# Designing a minibinder for Cse2/CasB

The target is the type I-E CRISPR-associated protein Cse2/CasB.

Target sequence: MVRMLQDNKIKKSDAFVGYVLETIQNQKNKSFGAKLKKADNENTEYQSWEILSRWVDLENDRERKSYALIAASLAKHKSGKDGPLGLGRALAIAFDVRNGPSDDERGPGHSRLRRLLTCKDSQELILVLRSNLRLLQSRETPFSHARLLDEILSFDIDWKRDKIRASWAQEFYGSKGAEK

Starting binder: DDLDKDDNLEDLGDMSSEELLRFLRRQRRRWRRAVRRARESGGEDGRRYRRIARKLERDAYWLYEYYKYVLKDPRFDDVVAFLEDFLEEVRAN

The two are predicted to dock like this:
Amino acid sequence: MVRMLQDNKIKKSDAFVGYVLETIQNQKNKSFGAKLKKADNENTEYQSWEILSRWVDLENDRERKSYALIAASLAKHKSGKDGPLGLGRALAIAFDVRNGPSDDERGPGHSRLRRLLTCKDSQELILVLRSNLRLLQSRETPFSHARLLDEILSFDIDWKRDKIRASWAQEFYGSKGAEK
Amino acid sequence: DDLDKDDNLEDLGDMSSEELLRFLRRQRRRWRRAVRRARESGGEDGRRYRRIARKLERDAYWLYEYYKYVLKDPRFDDVVAFLEDFLEEVRAN
């Protein structure tokens, strides 16, 4: 057995996602979920700030908006556990995409992926993700909120953005085997 | 002094509970110094020290959540207890 050093890293994203999911399940904290559901709306986001201020510096727009987006998605999530899927795989499942040699690239899943791949920075990505996360939640597609949070937070670094885009595309287009 | 030093918290996963407690005791001392200097300083220096203190508080908070609710490993119960005590001091301050 070989222990990989990268597998020993602890992640703030895992702590946050676990915290939100555990707290939502606690019936004594019904207002907690309601405040977080409003976190992705500019007019109501202030209601989440007492929760988010313990996790991020509220003056850091990128961190605040990234955590707010993920928290709102988790609050709308019906499962008590985070999902395992990367974003590209989740989109492929949500749209039942069967990428064969003669794929129809006009489909709505393909259109959403292409829009995500063209995001130039995390600010644009956060805006584009709002509708995608609502869709994935409504179709109960079990994507990883923790992984996506890490991806958003590192999206402004050029080589990481390129790697993230590649992973989403590989996950989306790698669905050819009809899930075997 | 090292109050501005940014620690890489992701690497804590390699630490034993003893090593982690030593690290956290150091972080708590840094926090106490930052709070004290924030109160003693005005203007830009005061704002800087308060920002450092807030960061150390947020670090303690997410480490507490991680070890208590994500890892859930009894070997780190001492770490969870230390972080609870540290965070209680933060609230009292």

All structures and binding changes here come from computer prediction, not laboratory measurement.

## The binder's third helix and its neighbors

What happens when the binder takes Gly13→Leu in helix 1 and Trp62→Thr in helix 3?

Result: Predicted affinity decreases sharply, and no reliable binding pose emerges. Gly13 only grazes target Asn8 and Ile10, whereas Trp62 lies against target Ile10, Lys11, Lys12 and Trp55. Threonine is probably too small to span these two stretches of the target, though the leucine may also contribute.

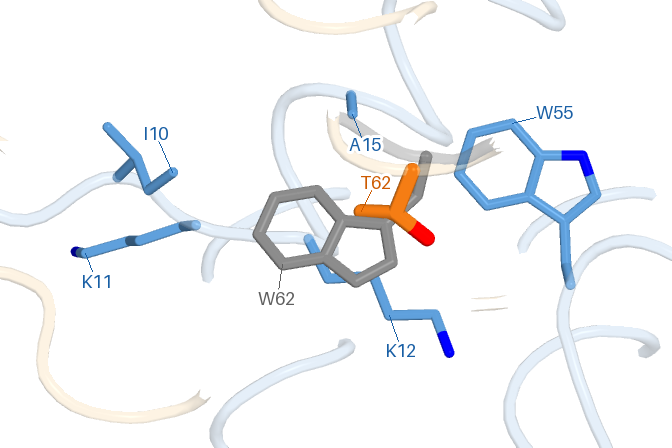
Trp62→Thr overlaid on the earlier pose, with the old side chain gray, the new one orange, and target residues including Ile10, Lys12 and Trp55 blue. Throughout, dashed lines are the polar contacts of just the one model drawn; the text counts only contacts that most of the models share.

How does the starting design respond to Arg58→Lys and Leu63→Ile, both in helix 3?

Result: The variant ranks far lower. Arg58 runs along target Arg54, Trp55, Val56 and Asp57, but lysine reaches only Trp55 and Val56. Position 63 loses a faint contact with target Ile10. Positive charge alone may be no substitute for arginine's broad, flat tip.

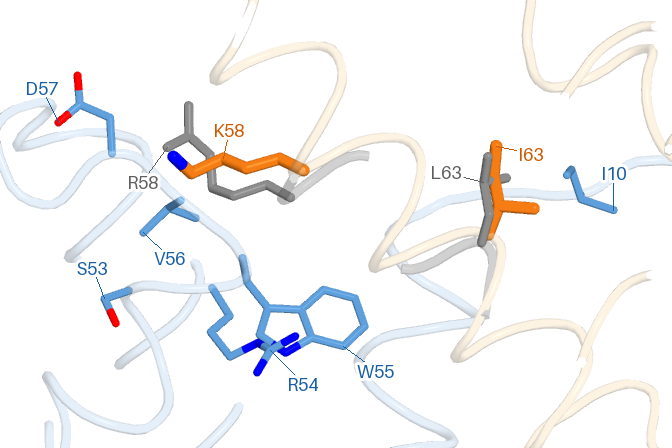
Arg58→Lys and Leu63→Ile, with target Ile10 and Ser53 through Asp57.

What comes of replacing two helix 3 tyrosines through Tyr67→Arg and Tyr69→Gln?

Result: Computed binding goes down. Tyr67 rests on target Ile10, while arginine finds no lasting partner. Gln69 keeps the contact with target Glu22 and adds Tyr19, but binder Asp14 loses its hydrogen bond to target Asn8. Reduced cover for the hydrophobic Ile10 is one plausible cost.

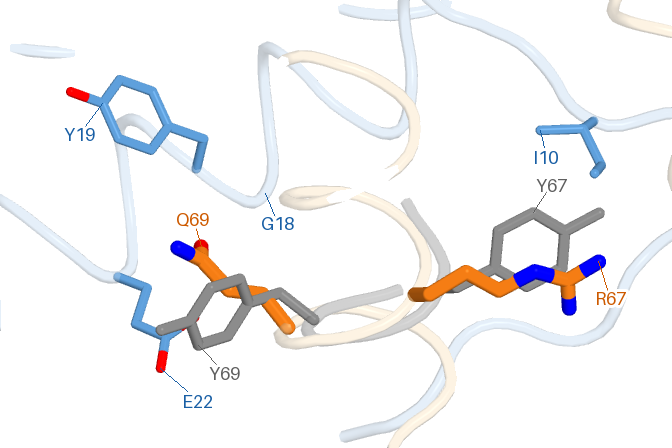
Tyr67→Arg and Tyr69→Gln, with target Ile10, Tyr19 and Glu22.

How does a variant with Arg58→Ile and Val70→Arg fare?

Result: It underperforms in silico. Ile58 no longer reaches target Arg54, and Arg70 only brushes the surface where valine sits against target Asp14. Binder Tyr69 also loses target Glu22. A new salt bridge from the binder's own Arg54 to target Asp57 apparently cannot offset the lost packing.

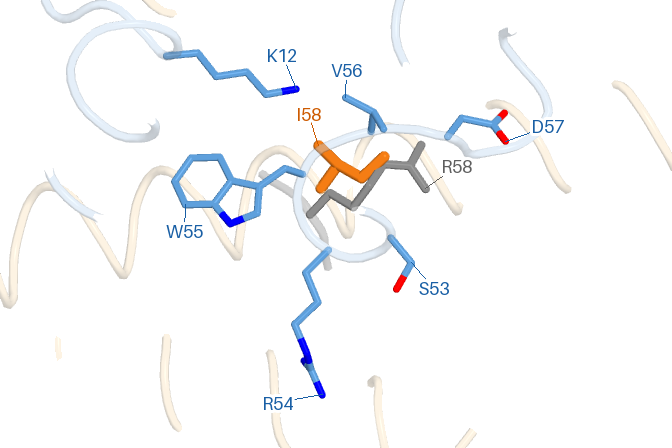
Arg58→Ile, with target Lys12 and Ser53 through Asp57.

What if Arg58→Ile comes with Leu63→Phe, Tyr66→Arg and Tyr67→Asn?

Result: The combination is predicted to weaken binding greatly, and the binder cannot be placed with confidence. In the starting design, Tyr66 and Tyr67 both lean on target Ile10, Tyr66 also meets Ala15, and Leu63 skims Ile10. Polar replacements for the tyrosines probably suit this nonpolar patch poorly, but no mutation can be singled out.

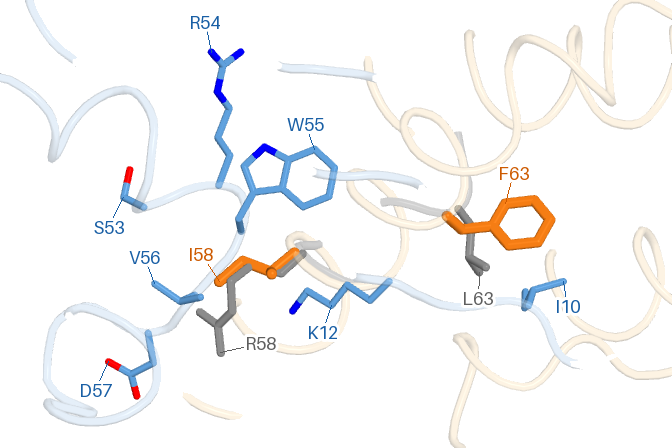
Arg58→Ile and Leu63→Phe overlaid on the earlier pose, with target Ile10, Lys12 and Ser53 through Asp57.

Where do Arg58→Glu and Tyr66→Phe leave the design?

Result: It ranks far lower, with no dependable pose. Phenylalanine retains the ring that meets target Ile10 and Ala15, whereas glutamate reverses the charge beside target Asp57. Repulsion is a reasonable suspect, although the missing tyrosine hydroxyl could also matter.

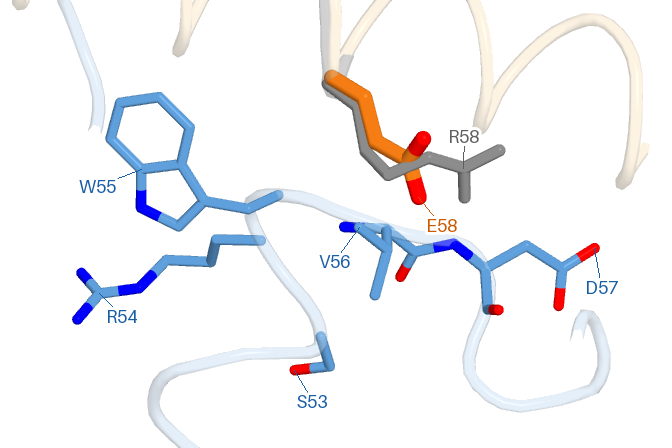
Arg58→Glu overlaid on the earlier pose, with target Ser53 through Asp57.

What is the effect of pairing Asp11→Glu in helix 1 with Arg58→Leu?

Result: Computed binding drops steeply, and the pose is uncertain. Asp11 forms a salt bridge with target Lys9; glutamate keeps the charge but alters the reach. Leucine lacks the length and charge that arginine brings to target residues 54 to 57. Every replacement of Arg58 so far accompanies a loss, though always alongside other mutations.

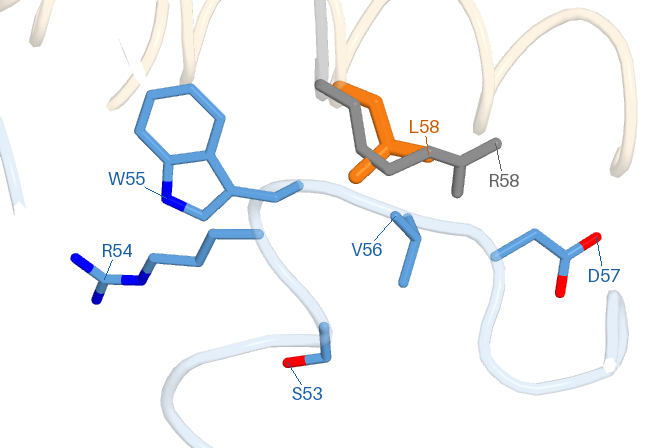
Arg58→Leu, with target Ser53 through Asp57.

## Around target Tyr19, Trp55 and Glu59

How do Tyr61→Phe and Val70→Tyr in helix 3 affect the starting design?

Result: Predicted affinity increases, and this variant becomes the best design so far. Phe61 gives up a hydrogen bond to target Arg54, still lies against Arg54 and Trp55, and adds Tyr19. Tyr70 keeps the contact with target Asp14 and gains a hydrogen bond to it, while binder Tyr69 loses target Glu22. Either the added aromatic packing or the new bond could explain the gain.

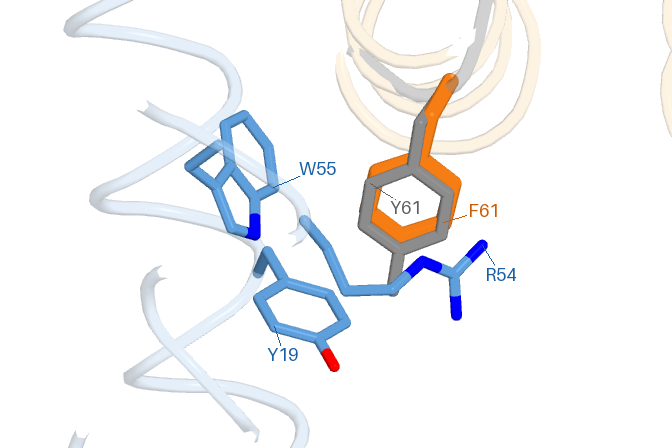
Tyr61→Phe, with target Tyr19, Arg54 and Trp55.

With Phe61 and Tyr70 in place, what do Val35→Ala in helix 2 and Arg51→Lys in helix 3 do?

Result: They are predicted to strengthen binding, and both are carried forward. Arg51 hardly reaches target Asp57, whereas Lys51 forms a salt bridge with target Glu59. Pairing with this acidic loop is the likelier cause, since position 35 has no stable target contact either way, but an indirect effect of alanine remains possible.

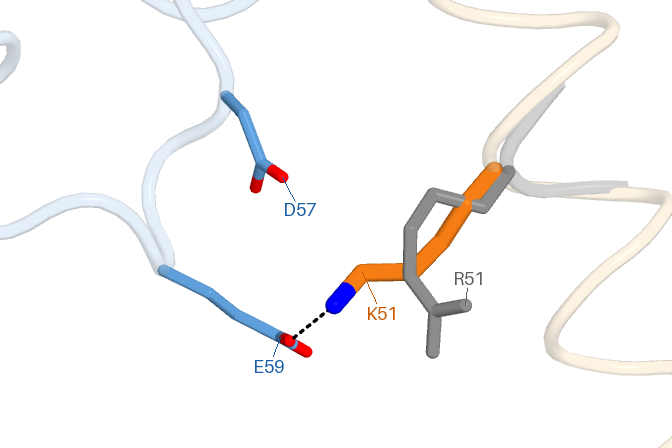
Arg51→Lys, with target Asp57 and Glu59.

What follows from Leu9→Lys and Asp11→Val in helix 1, plus Phe61→Asp and Glu65→Ile in helix 3?

Result: The variant ranks far below the best design so far and has no trustworthy pose. Leu9 has only a marginal contact with target Ile10 to lose, but valine cannot preserve Asp11's salt bridge to target Lys9. Phe61 and Glu65 both meet target Tyr19 and Trp55, where a short, charged aspartate is probably a poor stand-in for a ring.

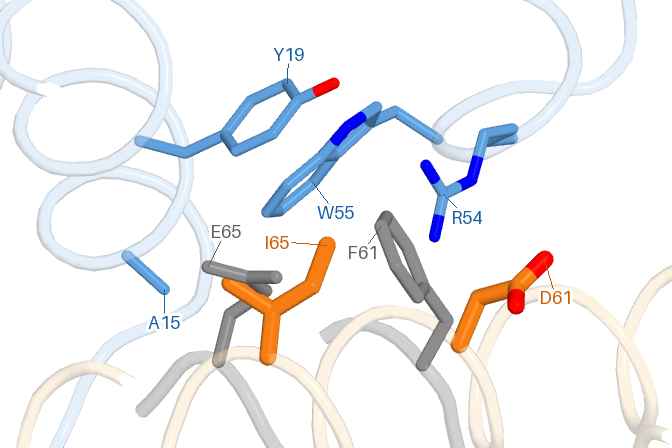
Glu65→Ile and Phe61→Asp, with target Ala15, Tyr19, Arg54 and Trp55.

What if Glu65→Ile is accompanied only by Leu20→Val in helix 2?

Result: Computed binding is essentially unchanged, and neither mutation is kept. Ile65 retains target Tyr19 and Trp55 and adds Ala15, while position 20 stays off the interface. The extra contact brings no evident gain, but isoleucine seems tolerated, which points to the other mutations in the previous variant's decline.

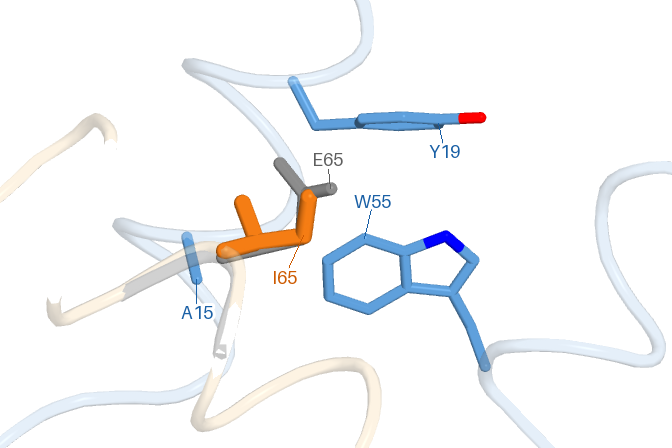
Glu65→Ile, with target Ala15, Tyr19 and Trp55.

## From the target's Ile10 loop into the adjoining helix

How does the design respond to the reversion Tyr70→Val together with Arg91→Ala in helix 4?

Result: Predicted affinity decreases. Both tyrosine and valine touch target Asp14, and position 91 has no steady target partner before or after. The earlier Tyr70 hydrogen bond is not seen in the best design so far, so the contacts do not explain this loss.

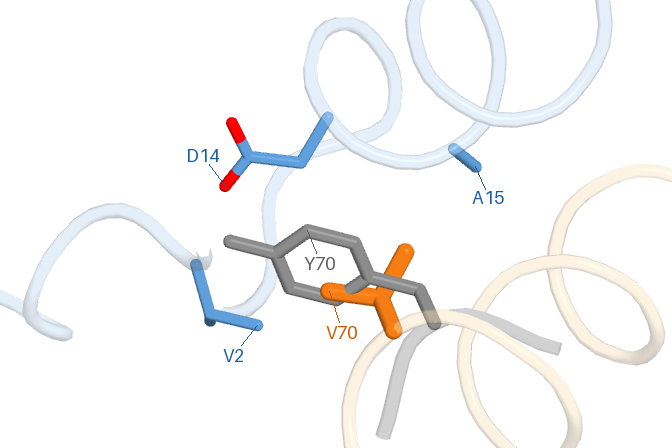
Tyr70→Val, with target Val2, Asp14 and Ala15.

What happens with Glu10→Asn in helix 1, Met15→Leu in the following loop, and Glu65→Met and Tyr66→Gln in helix 3?

Result: The variant underperforms badly in silico, without a convincing pose. Glu10 has a backbone hydrogen bond to target Ile10 and a salt bridge to Lys11, and neutral asparagine cannot supply that bridge. Met15 has no steady target contact, and Glu65 meets target Tyr19 and Trp55. Removing Tyr66's ring from target Ile10 and Ala15 may compound the lost charge pair.

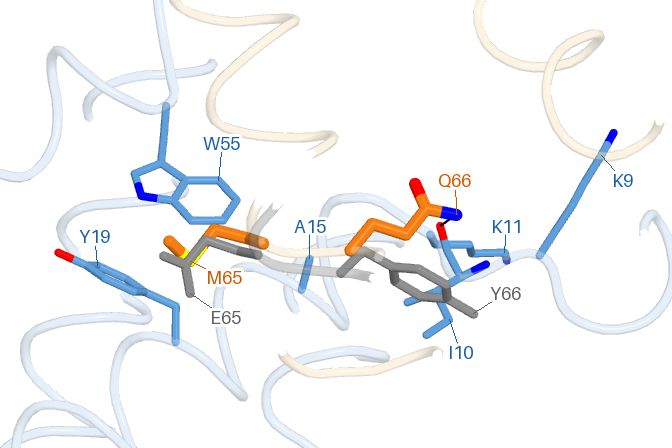
Tyr66→Gln and Glu65→Met, with target residues including Ile10, Ala15, Tyr19 and Trp55.

How does Asp14→Gly in the binder's first helix fare alongside Glu65→Ile, Tyr69→Ile and Tyr70→Val?

Result: Computed binding goes up, and all four mutations enter the best design so far. Gly14 turns a slight contact with target Asn8 into a hydrogen bond between backbones, perhaps helped by glycine's flexibility. Ile69 restores contact with target Glu22, Ile65 adds target Ala15, and Val70 stays against target Asp14. Ile65 and Val70 appear earlier in variants that bring no gain, so positions 14 and 69 are plausible contributors, though the mutations may act jointly.

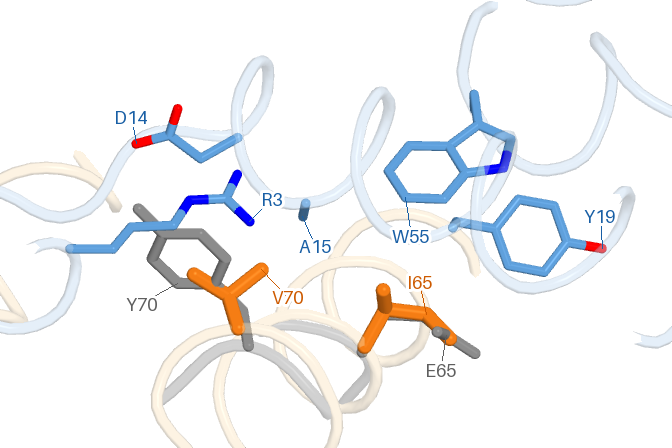
Glu65→Ile and Tyr70→Val, with target Arg3, Asp14, Ala15, Tyr19 and Trp55.

What do Phe61→Asp and Tyr66→Glu do to this design?

Result: Predicted affinity falls sharply, and the model cannot settle on a pose. Phe61 lies against target Tyr19, Arg54 and Trp55, and Tyr66 covers target Ile10 and Ala15. Acids offer less packing surface than rings and are costly to shield from water, which probably accounts for the decline.

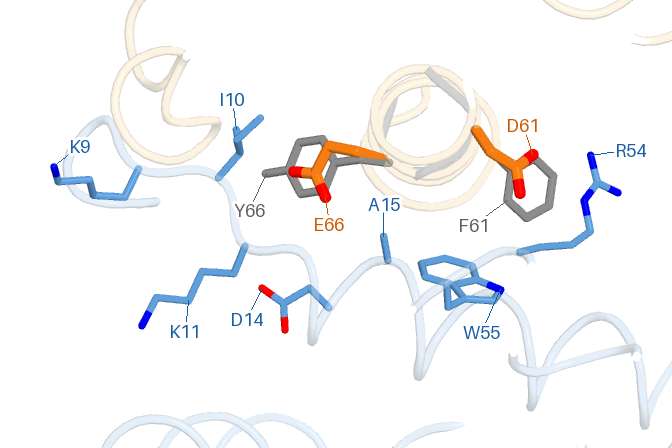
Tyr66→Glu and Phe61→Asp overlaid on the earlier pose, with target residues including Ile10, Ala15, Arg54 and Trp55.

## The whole interface

The best design overall carries Asp14→Gly, Val35→Ala, Arg51→Lys, Tyr61→Phe, Glu65→Ile and Tyr69→Ile, with position 70 back at valine. It far outperforms the starting design in silico, and its interface is predicted with confidence.

Final binder: DDLDKDDNLEDLGGMSSEELLRFLRRQRRRWRRAARRARESGGEDGRRYRKIARKLERDAFWLYIYYKIVLKDPRFDDVVAFLEDFLEEVRAN

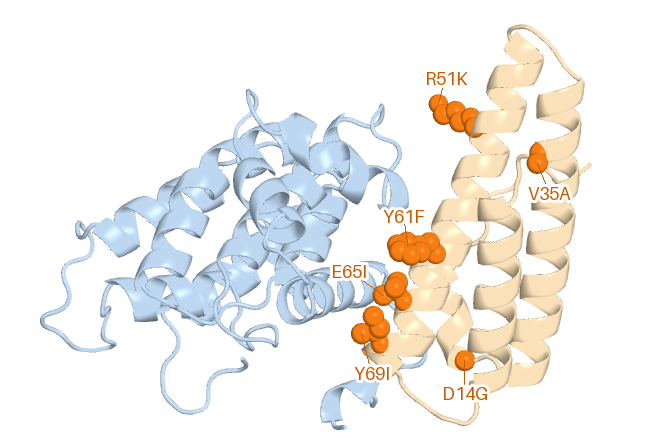
The final complex, with the target pale blue, the binder pale orange, and side chains that differ from the start as orange spheres.

The predictions favor a largely aromatic and nonpolar face on the binder's third helix. Trp62, Tyr66 and Tyr67 gather around target Ile10, while Phe61, Trp62 and Ile65 cover target Trp55. Branched Ile69 and Val70 meet target Glu22 and Asp14, although tyrosine at 70 also does well in an earlier context.

Around this face, they favor arginine at binder position 58, along target residues 54 to 57, and lysine at 51, paired with target Asp57 and Glu59. In helix 1, the favored design keeps acidic Asp11 opposite target Lys9 and nonpolar Leu12 against Ile10, with backbone hydrogen bonds from Glu10 and Gly14 to target Ile10 and Asn8.

The predictions argue against replacing Arg58, even with lysine, shrinking Trp62, or exchanging the rings at 61, 66 and 67 for charged or polar nonaromatic side chains. Because every variant combines mutations, each of these preferences remains an inference.